The starting design is a 114-residue nanobody with no settled place on its target: modelled together, the two chains give no pose that can be trusted. The target is a 4a-hydroxytetrahydrobiopterin dehydratase from the Bacteroidota/Chlorobiota group, or possibly one domain of it.

Target sequence: MDKLPEEEIKRLLTELPGWEYDGKSIKKIFSAKNYPAAMGFVTAIGGICQRKNHHPDFILMKFREIEVSFSTHSAGGITEKDIEIAKELENLPL

Starting nanobody: DVQLQESGGGLVQAGGSLRLSCAASGSVSDFLEMGWWRQAPGKEREFVARISRRGIILLADSVKGRFTISIDSAENTLALQMNRLKPEDTAVYYCFAYRNQVYWGQGTQVTVSS

Modelled complex:
């Protein structure tokens, strides 16, 4: 899996509201309506990532806010795997 | 629940400048991200710019070097400074804000004449 050029990452992120590229990872903060919804969202992320055999750098939960960070460590950057997971997370209910 | 209102649009000659503002019904600091899209007649809606709560800015290539996006916490507004305007910048400009979902404003017309 080849890492994406920075300009391609930026172009792809224009279609993904809330996703940021910091030069190393793509990240987004999701805001759930309440704490149980946040816990359910974190669990759903885990399920999706396990099914795709591609896991986040971290998931950080602050009450109702969930920050996720993705990169492809073996590629030394962002790959299509990271973008595809970001797209799938956008389909999850919060 | 969230209401966004754009202002600052109008008619300007090519090479001129305009400053768009977007007022939000709540505090702009409550949003994770705010930004602008535009739509020219007969064309699909096009990304222009966005700024995150952390201050990370993304600009479309077509506006880099000409447009500046910022949040004014004191005025509780999102701003888009548009310089060196070209006729191809003519469009309805829409403010958006993201919190738990994306909210849109009603749009403000920008017309750039030759």
């Amino acid at each position: 899996m080849d890492k994406l050029p920075e300009e391609e990452i930026k172009r792809l992120l224009t279609e993904l509201p809330g996703w940021e590229y910091d030069g190393k990872s793509i990240k987004k903060i999701f805001s759930a309506k309440n704490y149980p919804a946040a816990m359910g969202f974190v669990t759903a992320i885990g399920g999706i990532c396990q099914r795709k055999n591609h896991h986040p750098d971290f998931i950080l939960m602050k009450f109702r806010e969930i920050e996720v960070s993705f990169s492809t460590h073996s590629a030394g950057g962002i790959t299509e795997k990271d973008i595809e997971i970001a797209k799938e997370l956008e389909n999850l209910p919060l | 629940d969230v209401q966004l209102q754009e202002s600052g649009g109008g008619l300007v000659q090519a090479g001129g400048s305009l400053r768009l503002s977007c007022a939000a019904s709540g505090s702009v600091s409550d949003f994770l991200e705010m930004g602008w899209w535009r739509q020219a007649p007969g064309k699909e809606r096009e990304f222009v710019a966005r700024i995150s709560r952390r201050g990370i800015i993304l600009l479309a290539d077509s506006v880099k070097g000409r447009f500046t996006i910022s949040i004014d916490s004191a005025e509780n507004t999102l701003a888009l400074q548009m310089n060196r305007l070209k006729p191809e910048d003519t469009a309805v400009y829409y403010c958006f804000a993201y919190r738990n979902q994306v909210y849109w404003g009603q749009g403000t017309q920008v017309t750039v004449s030759s």

Every structure here, and every effect on binding, is a computed prediction rather than a measurement. Residues are numbered sequentially along each chain, not by an antibody scheme. Each variant adds one mutation to the parent, the best design up to that point.

S52G removes a small hydroxyl side chain from the binder's CDR2, where the serine has no reliable contacts. The predicted interface is worse than the parent's. The variant is just as unsettled, so there is no contact to blame, and S52 stays.

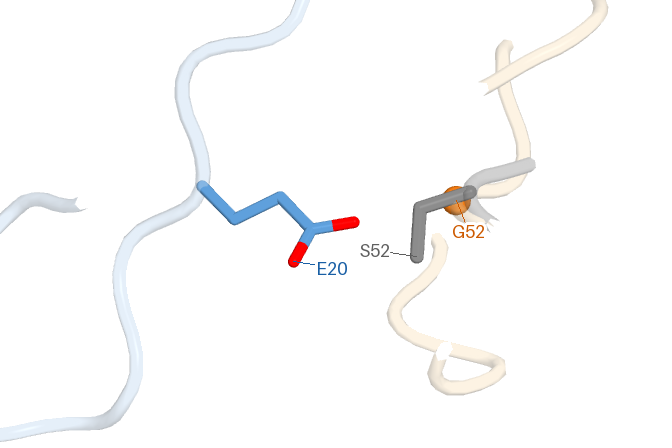
S52G near target E20, with the old side chain in gray, the new one in orange and the target's residues in blue. Each close-up shows one of several predicted models, with close polar atoms joined by dashes; the text follows the consensus of the predictions, so the two can differ.

L58I, also in CDR2, swaps a leucine with no known partner for its beta-branched isomer. This variant shows poorer predicted binding. A change of hydrophobic shape alone does not settle the complex, and the mutation is dropped.

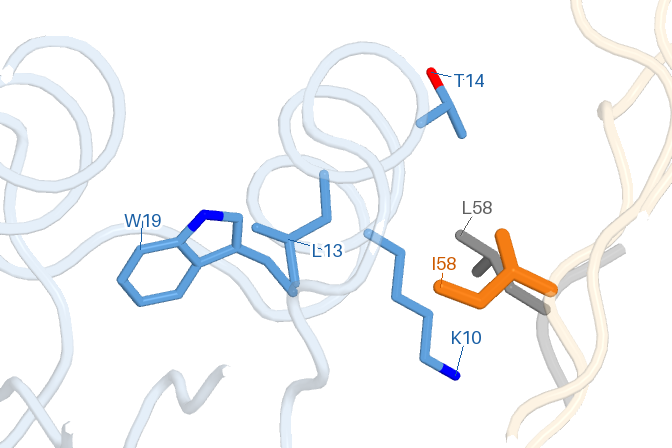
L58I with target K10, L13, T14 and W19.

E33I replaces a CDR1 acid, whose contacts are also undefined, with a hydrophobic side chain. When it is introduced, the modelled complex is weaker. Isoleucine gives up both charge and hydrogen bonding, but without a credible pose we cannot say which matters, if either.

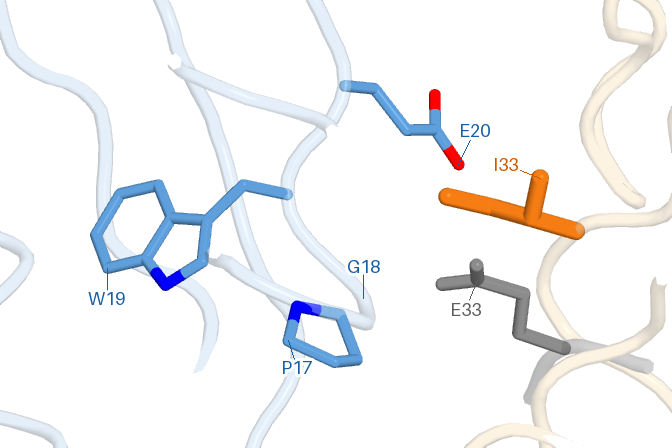
E33I beside target P17, G18, W19 and E20.

I56P puts a proline into CDR2 in place of an isoleucine with no assigned contacts. Introducing it lowers the predicted affinity. The pose remains uncertain. Proline restricts the backbone and removes an amide hydrogen, which this loop may tolerate poorly.

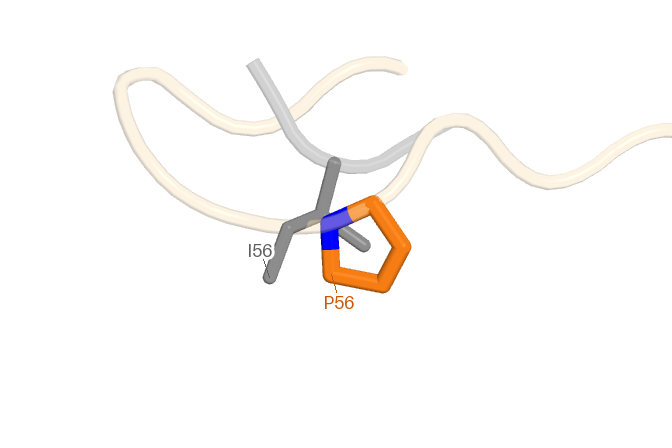
I56P, with the old binder laid onto the new pose and no target residue close enough to draw.

Y98H trades a CDR3 tyrosine, likewise unplaced, for a smaller and more polar ring. The computed effect on binding is a reduction. No dependable interface emerges to explain it, and the tyrosine is kept.

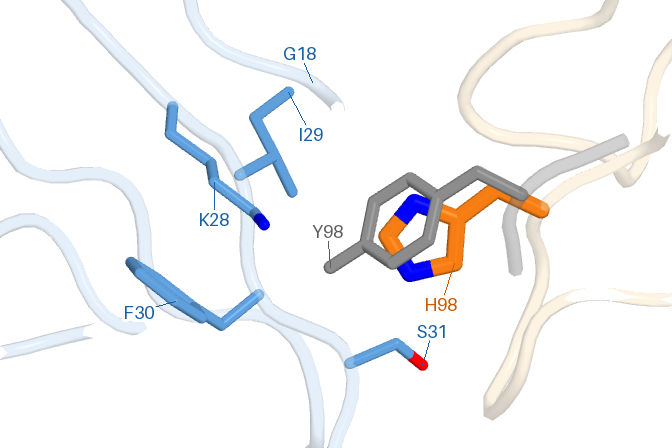
Y98H with target G18, K28, I29, F30 and S31.

L58D returns to the unplaced CDR2 leucine and makes it short and negatively charged. The predicted verdict is detrimental. The binder still has no clear seat, though a charge would be costly if this position needs to be buried.

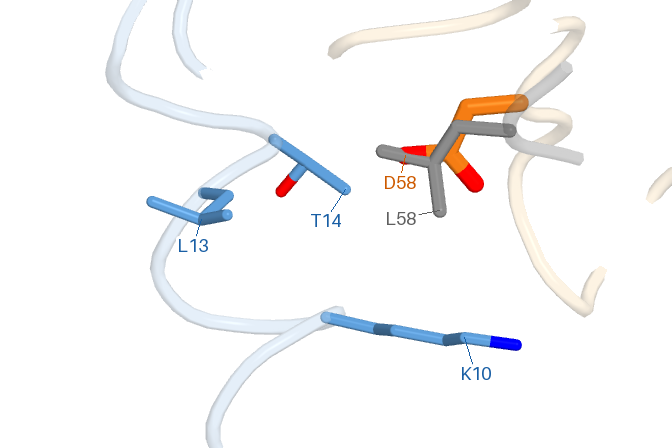
L58D next to target K10, L13 and T14.

L58F gives the same leucine's place to a larger, aromatic side chain. The modelled interface is worse than the parent's, and the pose is again unresolved. Leucine has now outperformed a branched, a charged and an aromatic replacement, which suggests that hydrophobicity alone is not enough here.

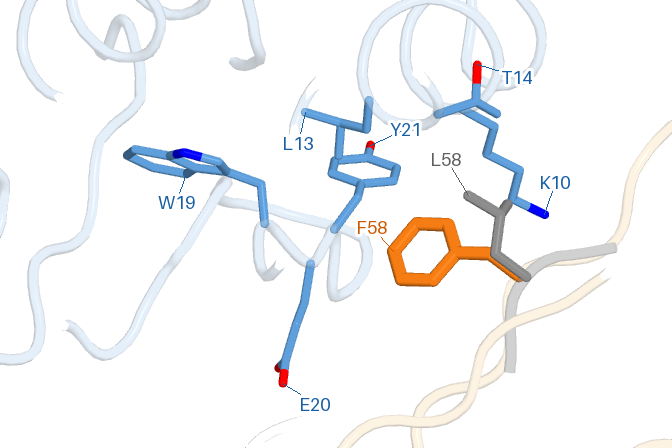
L58F among target K10, L13, T14, W19, E20 and Y21.

R54N changes a long, positive CDR2 side chain with no established partner to a short, neutral amide. The variant shows poorer computed binding. Losing the charge may matter, but there is no trustworthy geometry to confirm it. The starting design remains the parent.

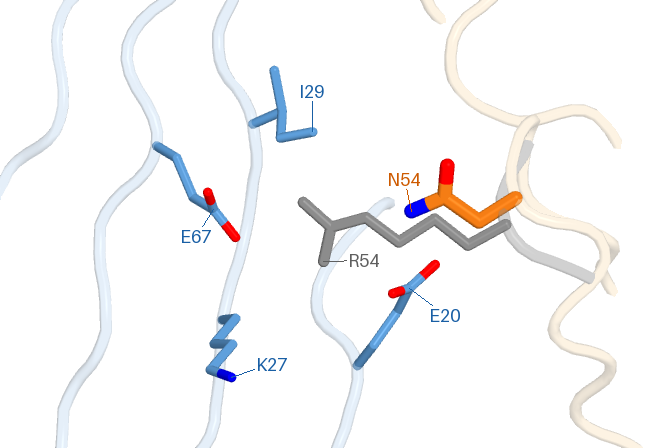
R54N with target E20, K27, I29 and E67.

L32W puts a tryptophan into CDR1, where the leucine has no reliable contacts. With this mutation the predicted complex is tighter, and the nanobody now takes a definite pose. W32 rests against I29 and E65 on the target's strands. Its broad indole ring can cover both the isoleucine and the carbon stem of the glutamate, which probably supplies a missing anchor. L32W becomes the parent.

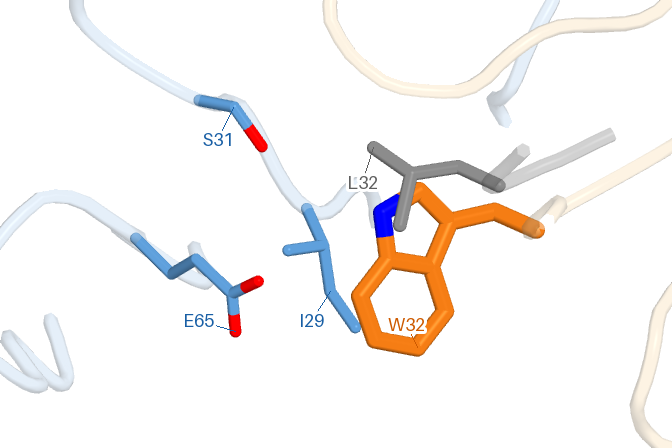
L32W with target I29, S31 and E65.

S52G comes up again in this new background, where the binder's serine hydrogen bonds to E20 in a target loop. Introducing it lowers the expected affinity. Glycine only grazes E20, having no hydroxyl to offer the carboxylate. The lost bond is a likely cause, and extra loop flexibility could contribute in both backgrounds.

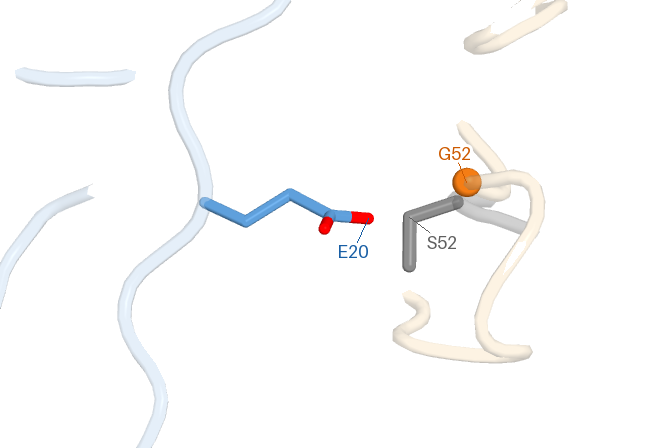
S52G in the L32W background, beside target E20.

R50P alters a CDR2 arginine that hydrogen bonds to the backbone of target L13, L16 and W19, where a helix gives way to a loop. The predicted effect on binding is a large reduction, and the pose becomes unreliable. Helix ends expose carbonyl oxygens that welcome a positive hydrogen bond donor. Proline cannot serve them and may also distort the binder's backbone.

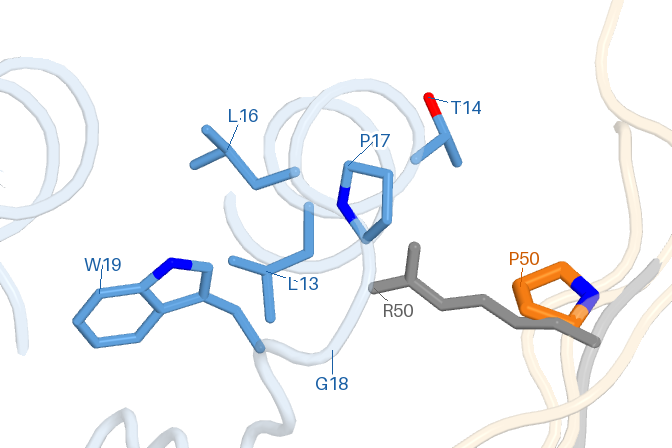
R50P, laid onto the earlier design's pose, with target L13, T14, L16, P17, G18 and W19.

W32M replaces the CDR1 ring lying on target I29 and E65 with a flexible hydrophobic chain. The computed verdict is strongly detrimental, and the binder loses its defined position. Methionine and the original leucine both leave the complex unsettled, so this site seems to need tryptophan's wide, rigid face.

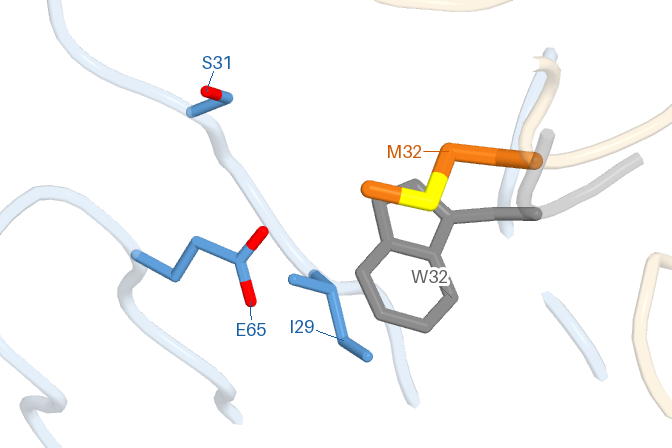
W32M with target I29, S31 and E65.

I56F brings an aromatic ring to a CDR2 position where isoleucine leans on target E20. The predicted interface is better than the parent's. F56 keeps that contact and extends to target Y21, plausibly because a flat ring covers more of the loop than isoleucine or the compact proline could. Elsewhere, the binder's Y98 loses its packing with target G18, and its V102 comes away from target P17. The trade is favorable overall, so I56F joins L32W in the parent.

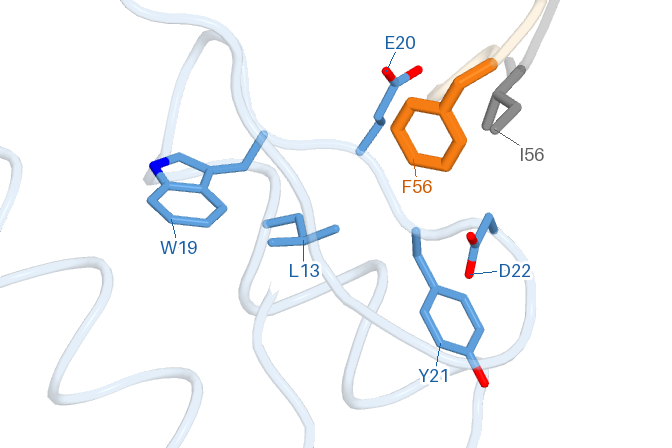
I56F with target L13, W19, E20, Y21 and D22.

R50G strips away the side chain that bonds to the backbone of target L13, L16 and W19. This variant shows far poorer predicted binding and has no dependable pose. Glycine is as flexible as proline is rigid, yet they fare alike, which points to the missing donor as their shared problem.

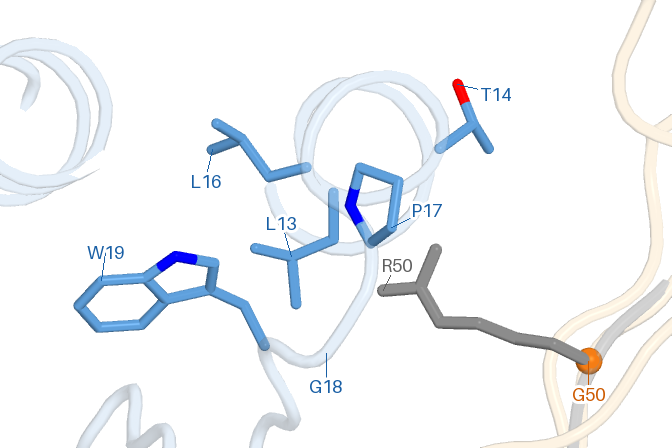
R50G, laid onto the earlier design's pose, with target L13, T14, L16, P17, G18 and W19.

Y98Q changes the CDR3 tyrosine, which lies against target K28 and hydrogen bonds to the backbone of target I29. When it is introduced, the modelled complex is weaker. Glutamine merely brushes target G18 and K28, and the hydrogen bond is gone. Together with the histidine result, this suggests that the site values tyrosine's combination of reach, ring and hydroxyl. Y98 stays.

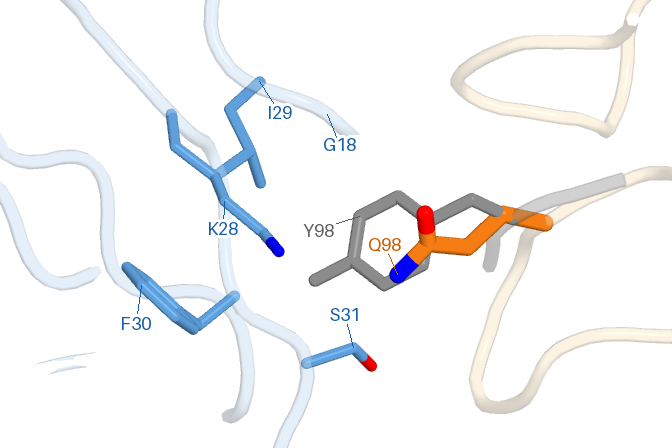
Y98Q with target G18, K28, I29, F30 and S31.

L58W enlarges the CDR2 leucine, now seen nestled against K10, L13 and T14 on the target's helix. Introducing it sharply lowers the predicted affinity, and the pose is no longer credible. Tryptophan is probably too bulky for the space. With isoleucine, aspartate and phenylalanine also worse in the starting background, the helix appears to prefer leucine's particular size and shape.

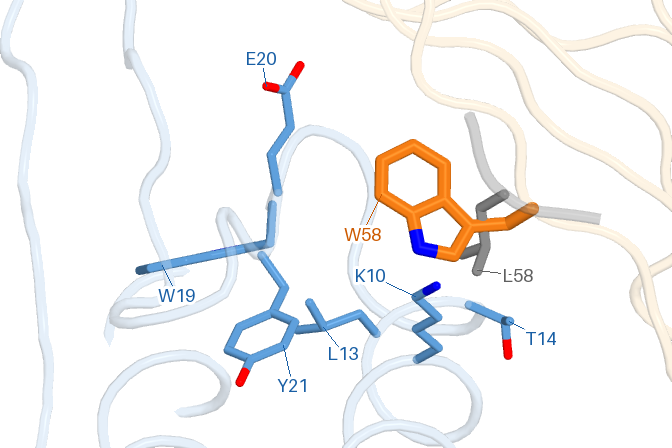
L58W among target K10, L13, T14, W19, E20 and Y21.

N100F places an aromatic ring in CDR3, where asparagine makes only glancing contact with target S31. The computed effect on binding is a large reduction. F100 does press against that serine, so the contacts do not explain the loss. Touching more of the target is evidently no guarantee of a better design, and N100 is retained.

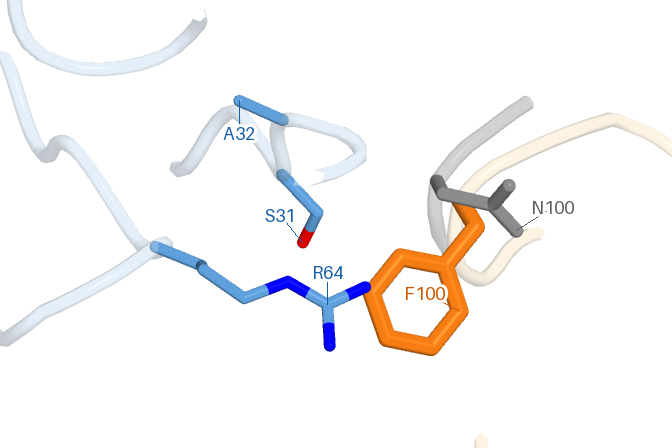
N100F near target S31, A32 and R64.

R50K keeps the positive charge but shortens the CDR2 side chain bonded to the backbone of target L13, L16 and W19. The predicted verdict is strongly beneficial. Lysine bonds to the same residues, while the binder's Y98 regains target G18 and its V102 regains target P17. A compact ammonium group may fit among the carbonyls better than arginine's broad guanidinium, letting CDR3 close in again. Unlike proline and glycine, it preserves the donor. R50K is carried forward.

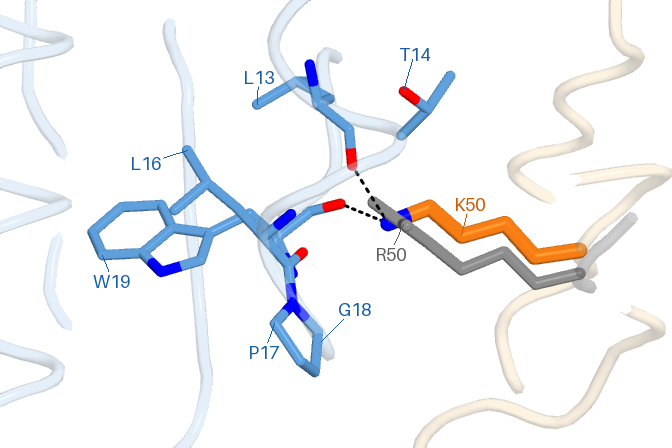
R50K with target L13, T14, L16, P17, G18 and W19.

The best design overall combines L32W, I56F and R50K. It has a confidently modelled interface and is predicted to bind far better than the start.

Final nanobody: DVQLQESGGGLVQAGGSLRLSCAASGSVSDFWEMGWWRQAPGKEREFVAKISRRGFILLADSVKGRFTISIDSAENTLALQMNRLKPEDTAVYYCFAYRNQVYWGQGTQVTVSS

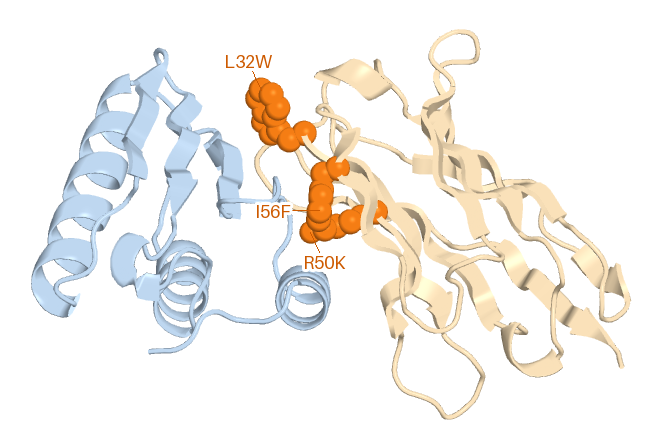
The whole final complex, with the target in pale blue, the binder in pale orange and the side chains that differ from the start as orange spheres.

For this target, the predictions favor two main anchors on the binder. One is tryptophan at 32, covering target I29 and E65 and, in the final model, hydrogen bonding to target S31. The other is a positive donor at 50, preferably lysine, meeting the backbone of target L13, L16 and W19. Around them, the predictions prefer phenylalanine at 56 over target E20 and Y21, leucine at 58 against the helix, and tyrosine at 98 beside target G18, K28 and I29.

Polar side chains add to this: the binder's S52 hydrogen bonds to target E20, its R54 forms salt bridges with target E20 and E67, and its E33 bonds to the backbone of target G18. These last two were only mutated before a pose emerged, so their roles are less certain. The binder's V102 on target P17, framework F47 on target T14 and framework K64 paired with target E7 are untested, as is the possible repulsion between its D61 and that same E7.

The predictions argue against removing the donor at 50 or the hydroxyl at 52, shrinking the rings at 32 and 98, putting proline at 56, and adding aromatic bulk at 58 or 100. Large rings are favored at 32 and 56, where there seems to be a surface for them to cover.